Shaping a helical minibinder for an anti-sigma factor antagonist

The binder covered a largely helical surface of an anti-sigma factor antagonist from Actinomycetota, where nonpolar side chains lay among polar and charged ones. Every structure and binding effect described here was computed, not measured.

Target sequence: MAAHSLSLEVDRREDGAPCLIVGGEIDLSTAPALEEAAGALLDERPNTLVLDFAGVPFCDSSGIGVLVRLYNRATVIGCRLVVRRPTVNVRGVLDMTSLTRVLRIDGDQPDASPTT

Starting binder sequence: SDELLEEFLELLFEYGEEFRSGRASKEQKKEFKEKVDEIIEKMEKRGDPNAEIIRKIVDNLLSQ

Predicted complex (target, then binder):
Amino acid sequence: MAAHSLSLEVDRREDGAPCLIVGGEIDLSTAPALEEAAGALLDERPNTLVLDFAGVPFCDSSGIGVLVRLYNRATVIGCRLVVRRPTVNVRGVLDMTSLTRVLRIDGDQPDASPTT
Amino acid sequence: SDELLEEFLELLFEYGEEFRSGRASKEQKKEFKEKVDEIIEKMEKRGDPNAEIIRKIVDNLLSQ
């Protein structure tokens, strides 16, 4: 059964790179659908896979687990995995888990000098 | 399913709130590291590819 509570749409960038536009909360019930959709794009062996998280207000440990597995799969085929436009809450989860130091983050760039 | 990865993530989410809030004591950091080291050791013994990324995550969290 395909994902019922997560919106998943594929868009192709001008350079041909697939971009998976994700909408909705990523949790235990929806994480498998995200993994399946992104996995299908990785099966195409792209040079880059973009996950657009602008529509994702929440991501828990199940979602982080999917990102880790996708990162490993992308690495095996030489694909650069990019998370684009994470919301404030999701960015916080990525920071807390240090995934911001492992994954490529694009389009949400707090360039201000950190004082924390 | 990756039970060890899930176990690590559960610990990370549990202790991560302490780290994020700035309330993580030296004792809590040591306790976290001890628990995570056990998970990493199990992963490495099995040849689990998640061991490498988890080690990077832990190093980043505990390095200041």

The 64-residue binder had three helices. Its first lay across the target's I64, V68, V93, M96 and T97, and its third reached the target's Y71, N72, R101 and V102. Each candidate was made from the working design, the best so far, and compared with it. All substitutions were in the binder.

The first candidate combined F13→H, R20→S and L61→E. In the first helix, F13 had rested against the target's D60, S61, I64, V93, M96 and T97, while R20 hydrogen-bonded to the backbone of its G92. In the third, L61 had grazed the target's M96 and S98. Predicted affinity decreased sharply, and no reliable bound structure emerged. Polar replacements probably suited this mostly nonpolar patch badly, although their effects could not be separated.

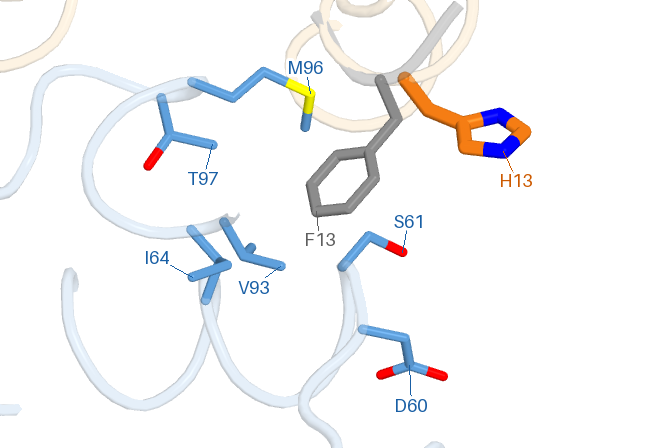
F13→H, laid onto the earlier design's pose near the target's I64, V93, M96 and T97, with the old side chain gray, the new one orange and target residues blue. These views use one predicted model apiece and draw its polar contacts as dashes; the discussion ignores those that don't recur across predictions.

The next candidate paired L9→G, at a first-helix leucine touching the target's I64, with L61→F beside the target's M96 and S98. The modelled interaction got weaker. F61 settled against the target's T97 and S98, but G9 only skimmed the surface, and F13 lost the target's I64 and T97. Removing the leucine may have loosened the first helix more than the added contacts could offset.

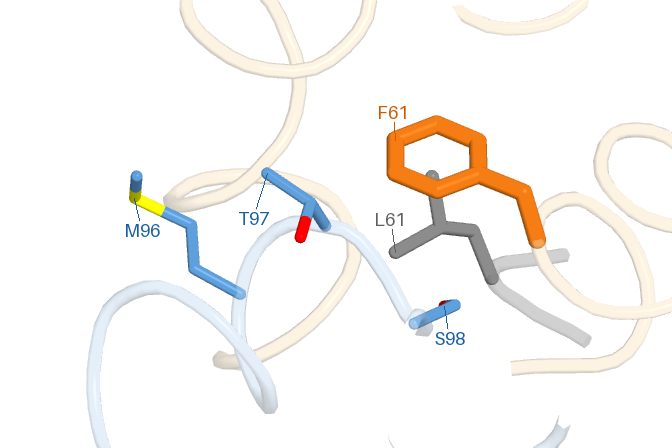
L61→F beside the target's M96, T97 and S98.

Another candidate carried L12→T, G16→I and P49→S. L12 had leaned on the target's T97, while G16 and the loop residue P49 had brushed its M96 and N72, respectively. The modelled interface deteriorated severely, leaving the binder's placement uncertain. Threonine offers less nonpolar surface than leucine, and isoleucine needs far more room than glycine, so either could have disturbed the fit.

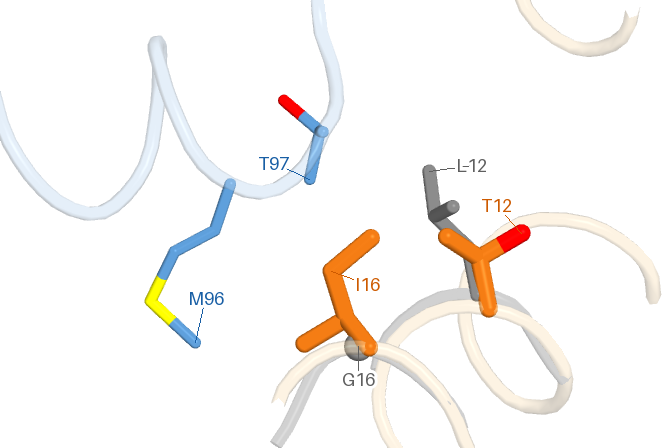
G16→I and L12→T near the target's M96 and T97.

D2→E, L5→A and F13→G were then tried together. D2 had lain at the edge of the target's R69, L5 against its V68, and F13 across the patch around its V93. This was a much poorer predicted binder, with no dependable docking position. Stripping two large nonpolar side chains from one helix was the likely cause.

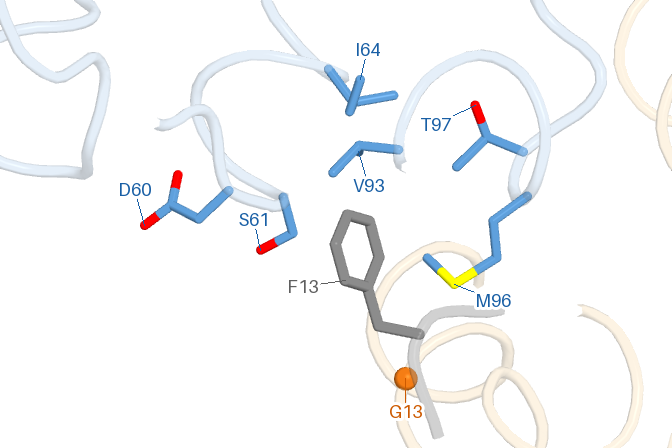
F13→G, laid onto the earlier design's pose, with the target's I64, V93, M96 and T97.

The following candidate made L12→V, N60→Y and L61→E, changing residues that had touched the target's T97, R101 and, lightly, M96 and S98. Predicted affinity decreased steeply, and the model found no convincing complex. A shortened side chain at 12, a bulky ring at 60 or a charge at 61 might each have contributed.

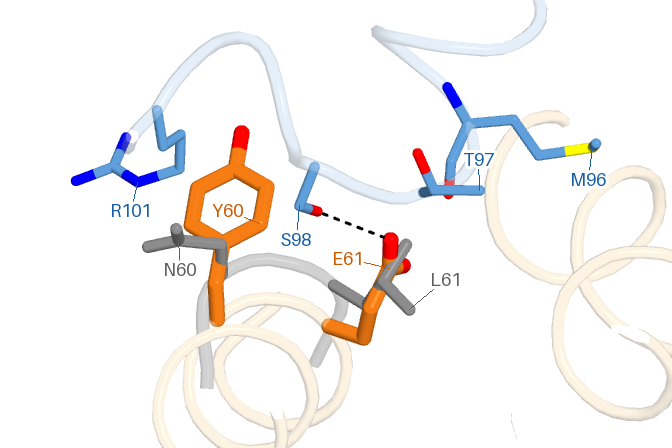
N60→Y and L61→E near the target's M96, T97, S98 and R101.

F13→G returned alongside N60→E, altering the ring over the target's V93 and the asparagine against its R101. The modelled interaction got far weaker, again without a trustworthy pose. Glutamate might in principle pair with arginine, but any such benefit apparently could not make up for a missing ring and a glycine within a helix.

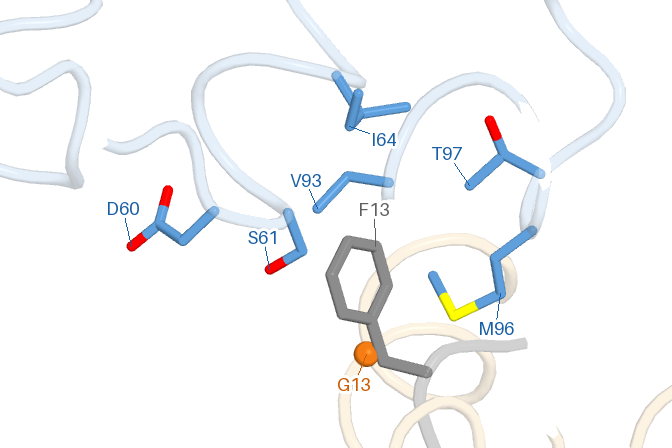
F13→G facing the target's S61, I64, V93, M96 and T97.

Next came V36→A, in the second helix and without steady target contact, and L61→M, at the leucine grazing the target's M96 and S98. The modelled interface improved, and both substitutions entered the working design. M61 made the same light contacts, A36 stayed clear of the target, and R20 lost its hydrogen bond to the target's G92. These contacts did not explain the gain.

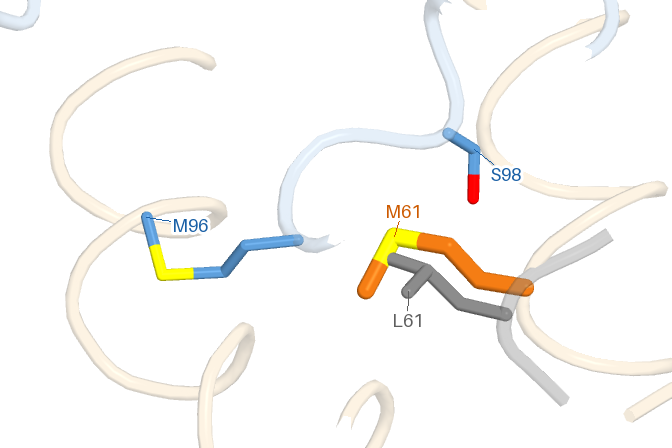
L61→M beside the target's M96 and S98.

The subsequent candidate introduced L12→N, I57→L and M61→N. L12 had met the target's T97, I57 in the third helix had pressed on its L99, and M61 had bordered its M96 and S98. The result was a far poorer predicted binder that could not be placed reliably. The two asparagines probably removed useful nonpolar surface, obscuring any effect of the subtler change at 57.

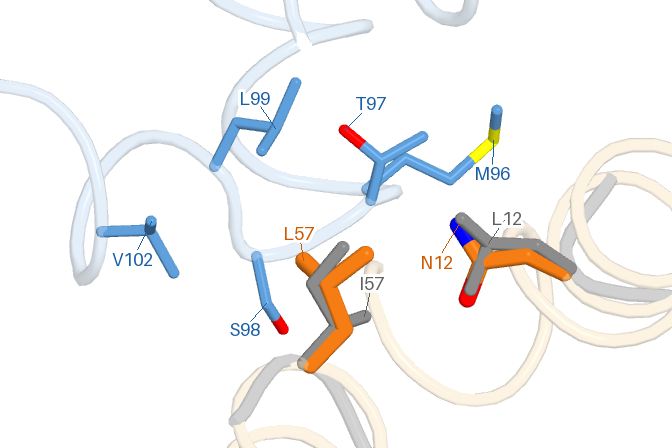
I57→L and L12→N, laid onto the earlier design's pose, near the target's T97, L99 and V102.

K30→E, N50→E and N60→A formed the next set. K30 had made no lasting target contact, N50 had hydrogen-bonded to the target's N72, and N60 had lain against its R101. Predicted affinity increased, and all three were carried forward. E50 now touched the target's V68, and A60 kept contact with the target's R101 while hydrogen-bonding to it through the binder's backbone. L5, L9 and M61 also gained contacts with the target's R69, S61 and S98, respectively. The small alanine may have let the helix sit closer, though no candidate isolated it.

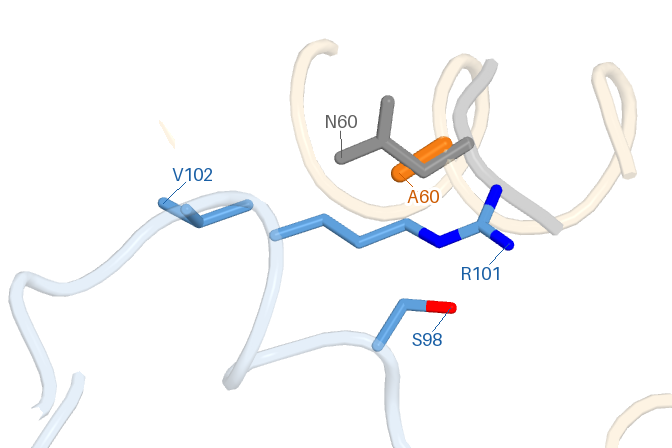
N60→A beside the target's S98, R101 and V102.

The third helix then received I54→V and A60→R, at one residue that just reached the target's V68 and another that adjoined its R101. The modelled interface deteriorated markedly. V54 lost steady contact, whereas R60 kept the backbone hydrogen bond and added another to the backbone of the target's R101. The extra bond did not rescue the candidate, perhaps because a long, positive side chain now crowded another arginine.

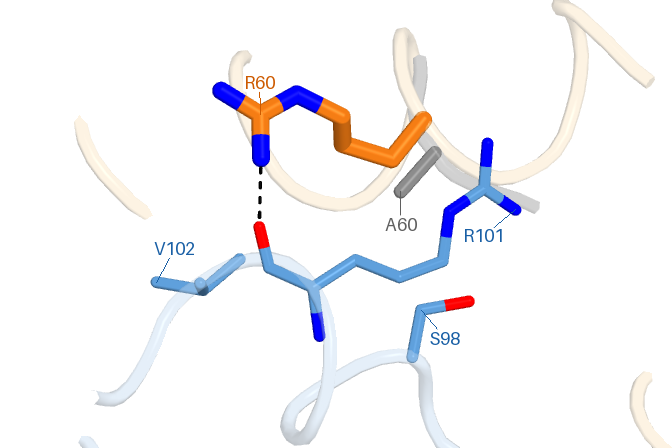
A60→R near the target's S98, R101 and V102.

Another candidate joined L5→D, K56→L and M61→F. L5 had lain along the target's R69, K56 had hydrogen-bonded to its Y71, and M61 had contacted its S98. The modelled interaction got much weaker, and no credible arrangement was found. Leucine could not replace the lysine's hydrogen bond, and aspartate gave up nonpolar surface, either of which may have mattered.

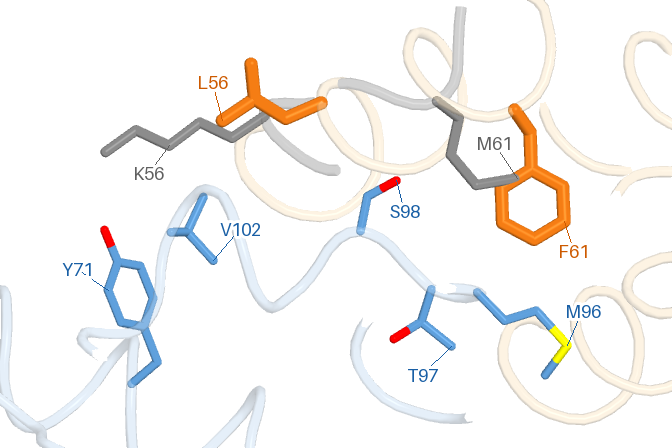
M61→F and K56→L with the target's Y71, M96, T97, S98 and V102.

L5→G, M61→L and S63→P followed, at residues touching the target's R69, S98 and, faintly, R101. Predicted affinity decreased greatly, with the binding position unresolved. Leucine at 61 had been tolerated in the starting design, so suspicion fell mainly on the glycine and proline, both of which tend to destabilize helices.

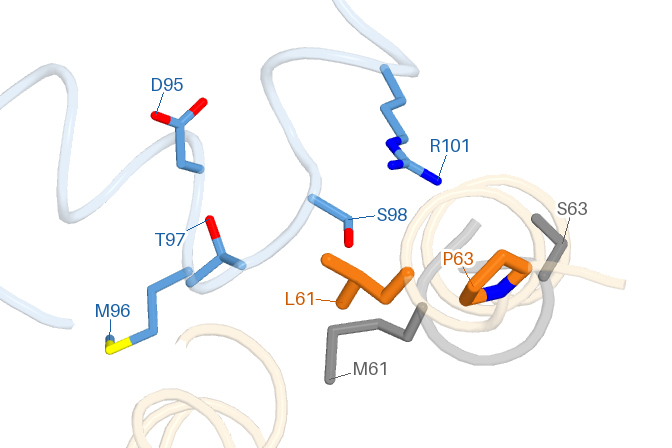
M61→L and S63→P, laid onto the earlier design's pose, near the target's M96, S98 and R101.

The next candidate contained E7→K, L9→I and V58→A. Only L9 had steadily touched the target, at S61, I64 and G65. This was a better predicted binder and became the working design. I9 retained the target's S61 and I64 but not G65, M61 shifted from the target's S98 to T97, and K7 and A58 made no steady contact. Isoleucine preserved a nonpolar partner for the target's I64, but the source of the gain was unclear.

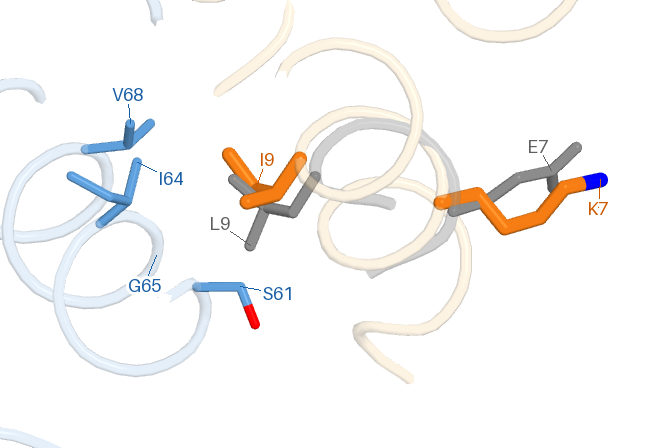
L9→I and E7→K, with the target's S61, I64, G65 and V68.

L5→E, I57→V and A60→L were tested next. L5 had touched the target's R69, I57 its L99 and V102, and A60 its R101. The modelled interface deteriorated substantially. E5 formed a salt bridge with the target's R69 and L60 kept the alanine's contacts, but V57 only skimmed the target's L99, V102 and nearby residues. Looser nonpolar packing, possibly with crowding at 60, seemed to outweigh the new charge pair.

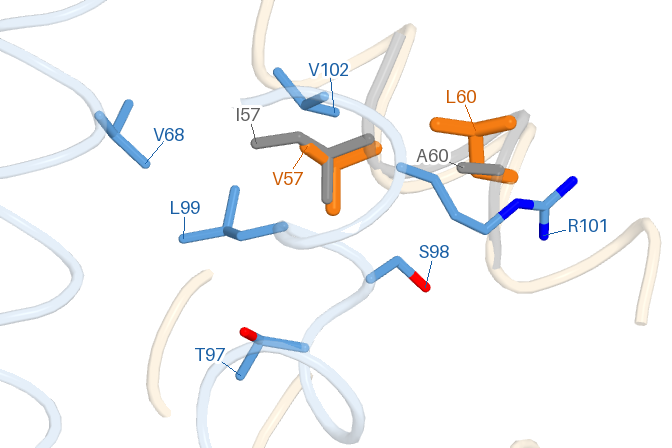
I57→V and A60→L near the target's L99, R101 and V102.

A further candidate coupled L12→K with Q64→L. L12 had rested on the target's T97, and the terminal Q64 had hydrogen-bonded to its S98 and touched its R101. The modelled interaction got drastically weaker, leaving no well-defined complex. Plausibly, a charge had entered a site suited to nonpolar packing while a polar contact lost its partner.

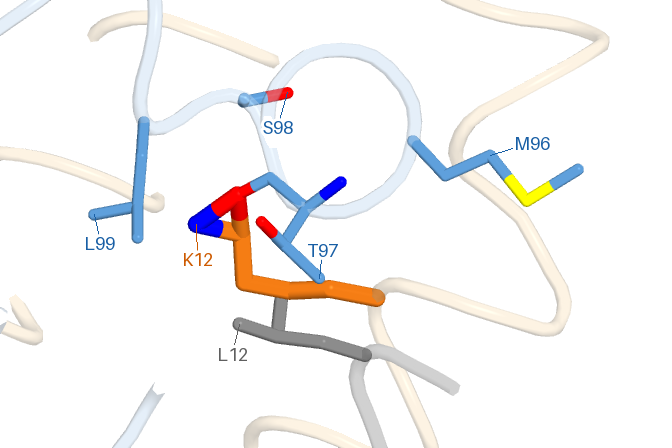
L12→K near the target's M96, T97, S98 and L99.

Then came E17→L and I53→V. E17 had brushed the target's M96, and I53 had nestled among its V68, Y71 and V102. Predicted affinity decreased. L17 made firmer contact with the target's M96, although R20 lost its own. V53 touched the target's Y71 and N72 but lost V68 and V102, suggesting that valine was too short to span this site.

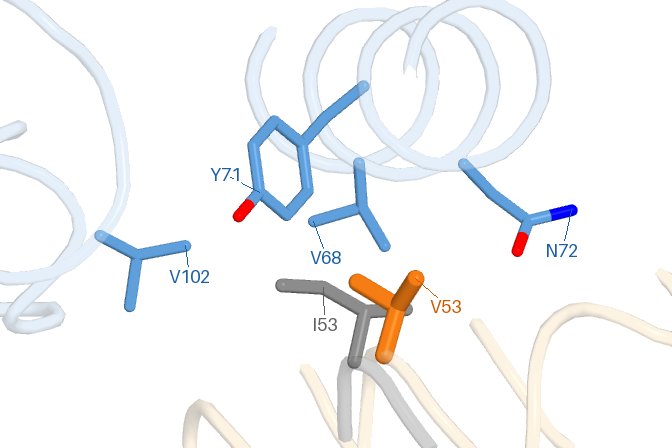
I53→V among the target's V68, Y71, N72 and V102.

S25→T in a loop and R46→D in the second helix changed residues without steady target contact. Predicted affinity stayed about the same, and the working design was retained. Neither new side chain engaged the target, which probably explained the indifference, although L5 picked up the target's V68.

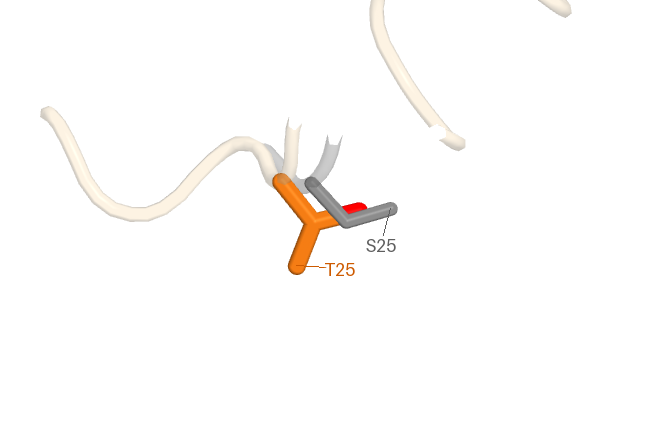
S25→T, with no target residue close enough to be drawn.

Another candidate combined I53→L, at the residue spanning the target's V68, Y71 and V102, with M61→R, at the methionine on its T97. It was a much poorer predicted binder. L53 lost the target's V102. R61 hydrogen-bonded to the target's S98 and the backbone of its M96, while Q64 lost its bond to that serine. The new polar contacts apparently did not repay the lost packing and hydrogen bond.

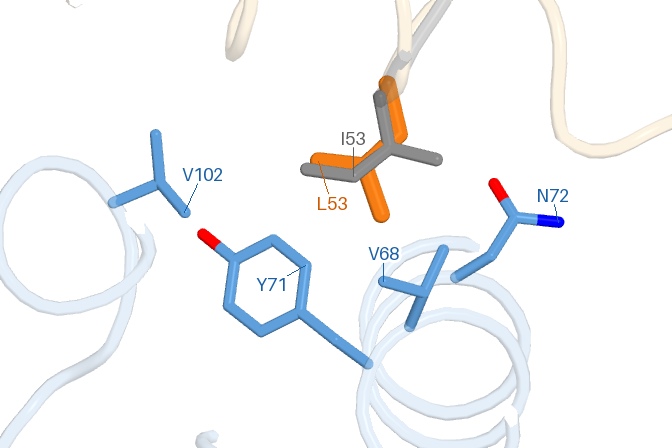
I53→L among the target's V68, Y71, N72 and V102.

The best design overall carried E7→K, L9→I, K30→E, V36→A, N50→E, V58→A, N60→A and L61→M. It was a far better predicted binder than the starting design, with a confidently modelled interface.

Final binder sequence: SDELLEKFIELLFEYGEEFRSGRASKEQKEEFKEKADEIIEKMEKRGDPEAEIIRKIADAMLSQ

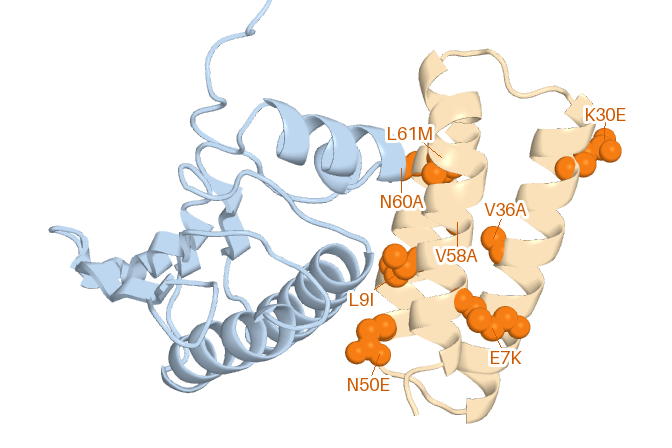
The final complex, with the target pale blue, the binder pale orange and side chains that differ from the start as orange spheres.

The predictions favored nonpolar packing from two binder helices, though grouped substitutions left individual preferences tentative. In the first helix, they favored phenylalanine at 13 over the target's I64, V93, M96 and T97, leucines at 5 and 12 against its R69 and T97, and isoleucine or leucine at 9 against its I64. In the third, they favored isoleucine at 53 among the target's V68, Y71 and V102, isoleucine at 57 on its L99 and V102, a small alanine at 60 beside its R101, and methionine at 61 by its T97.

Polar contacts completed the favored interface: R20 bonded to the backbone of the target's G92, the P49 backbone to its N72, S63 to its R101 and Q64 to its S98, while E50 lay against its R69 and N72. The predictions argued against shrinking the nonpolar anchors or making them polar, adding bulk at 60, putting charge at 61, and trading close packing for an extra hydrogen bond or salt bridge.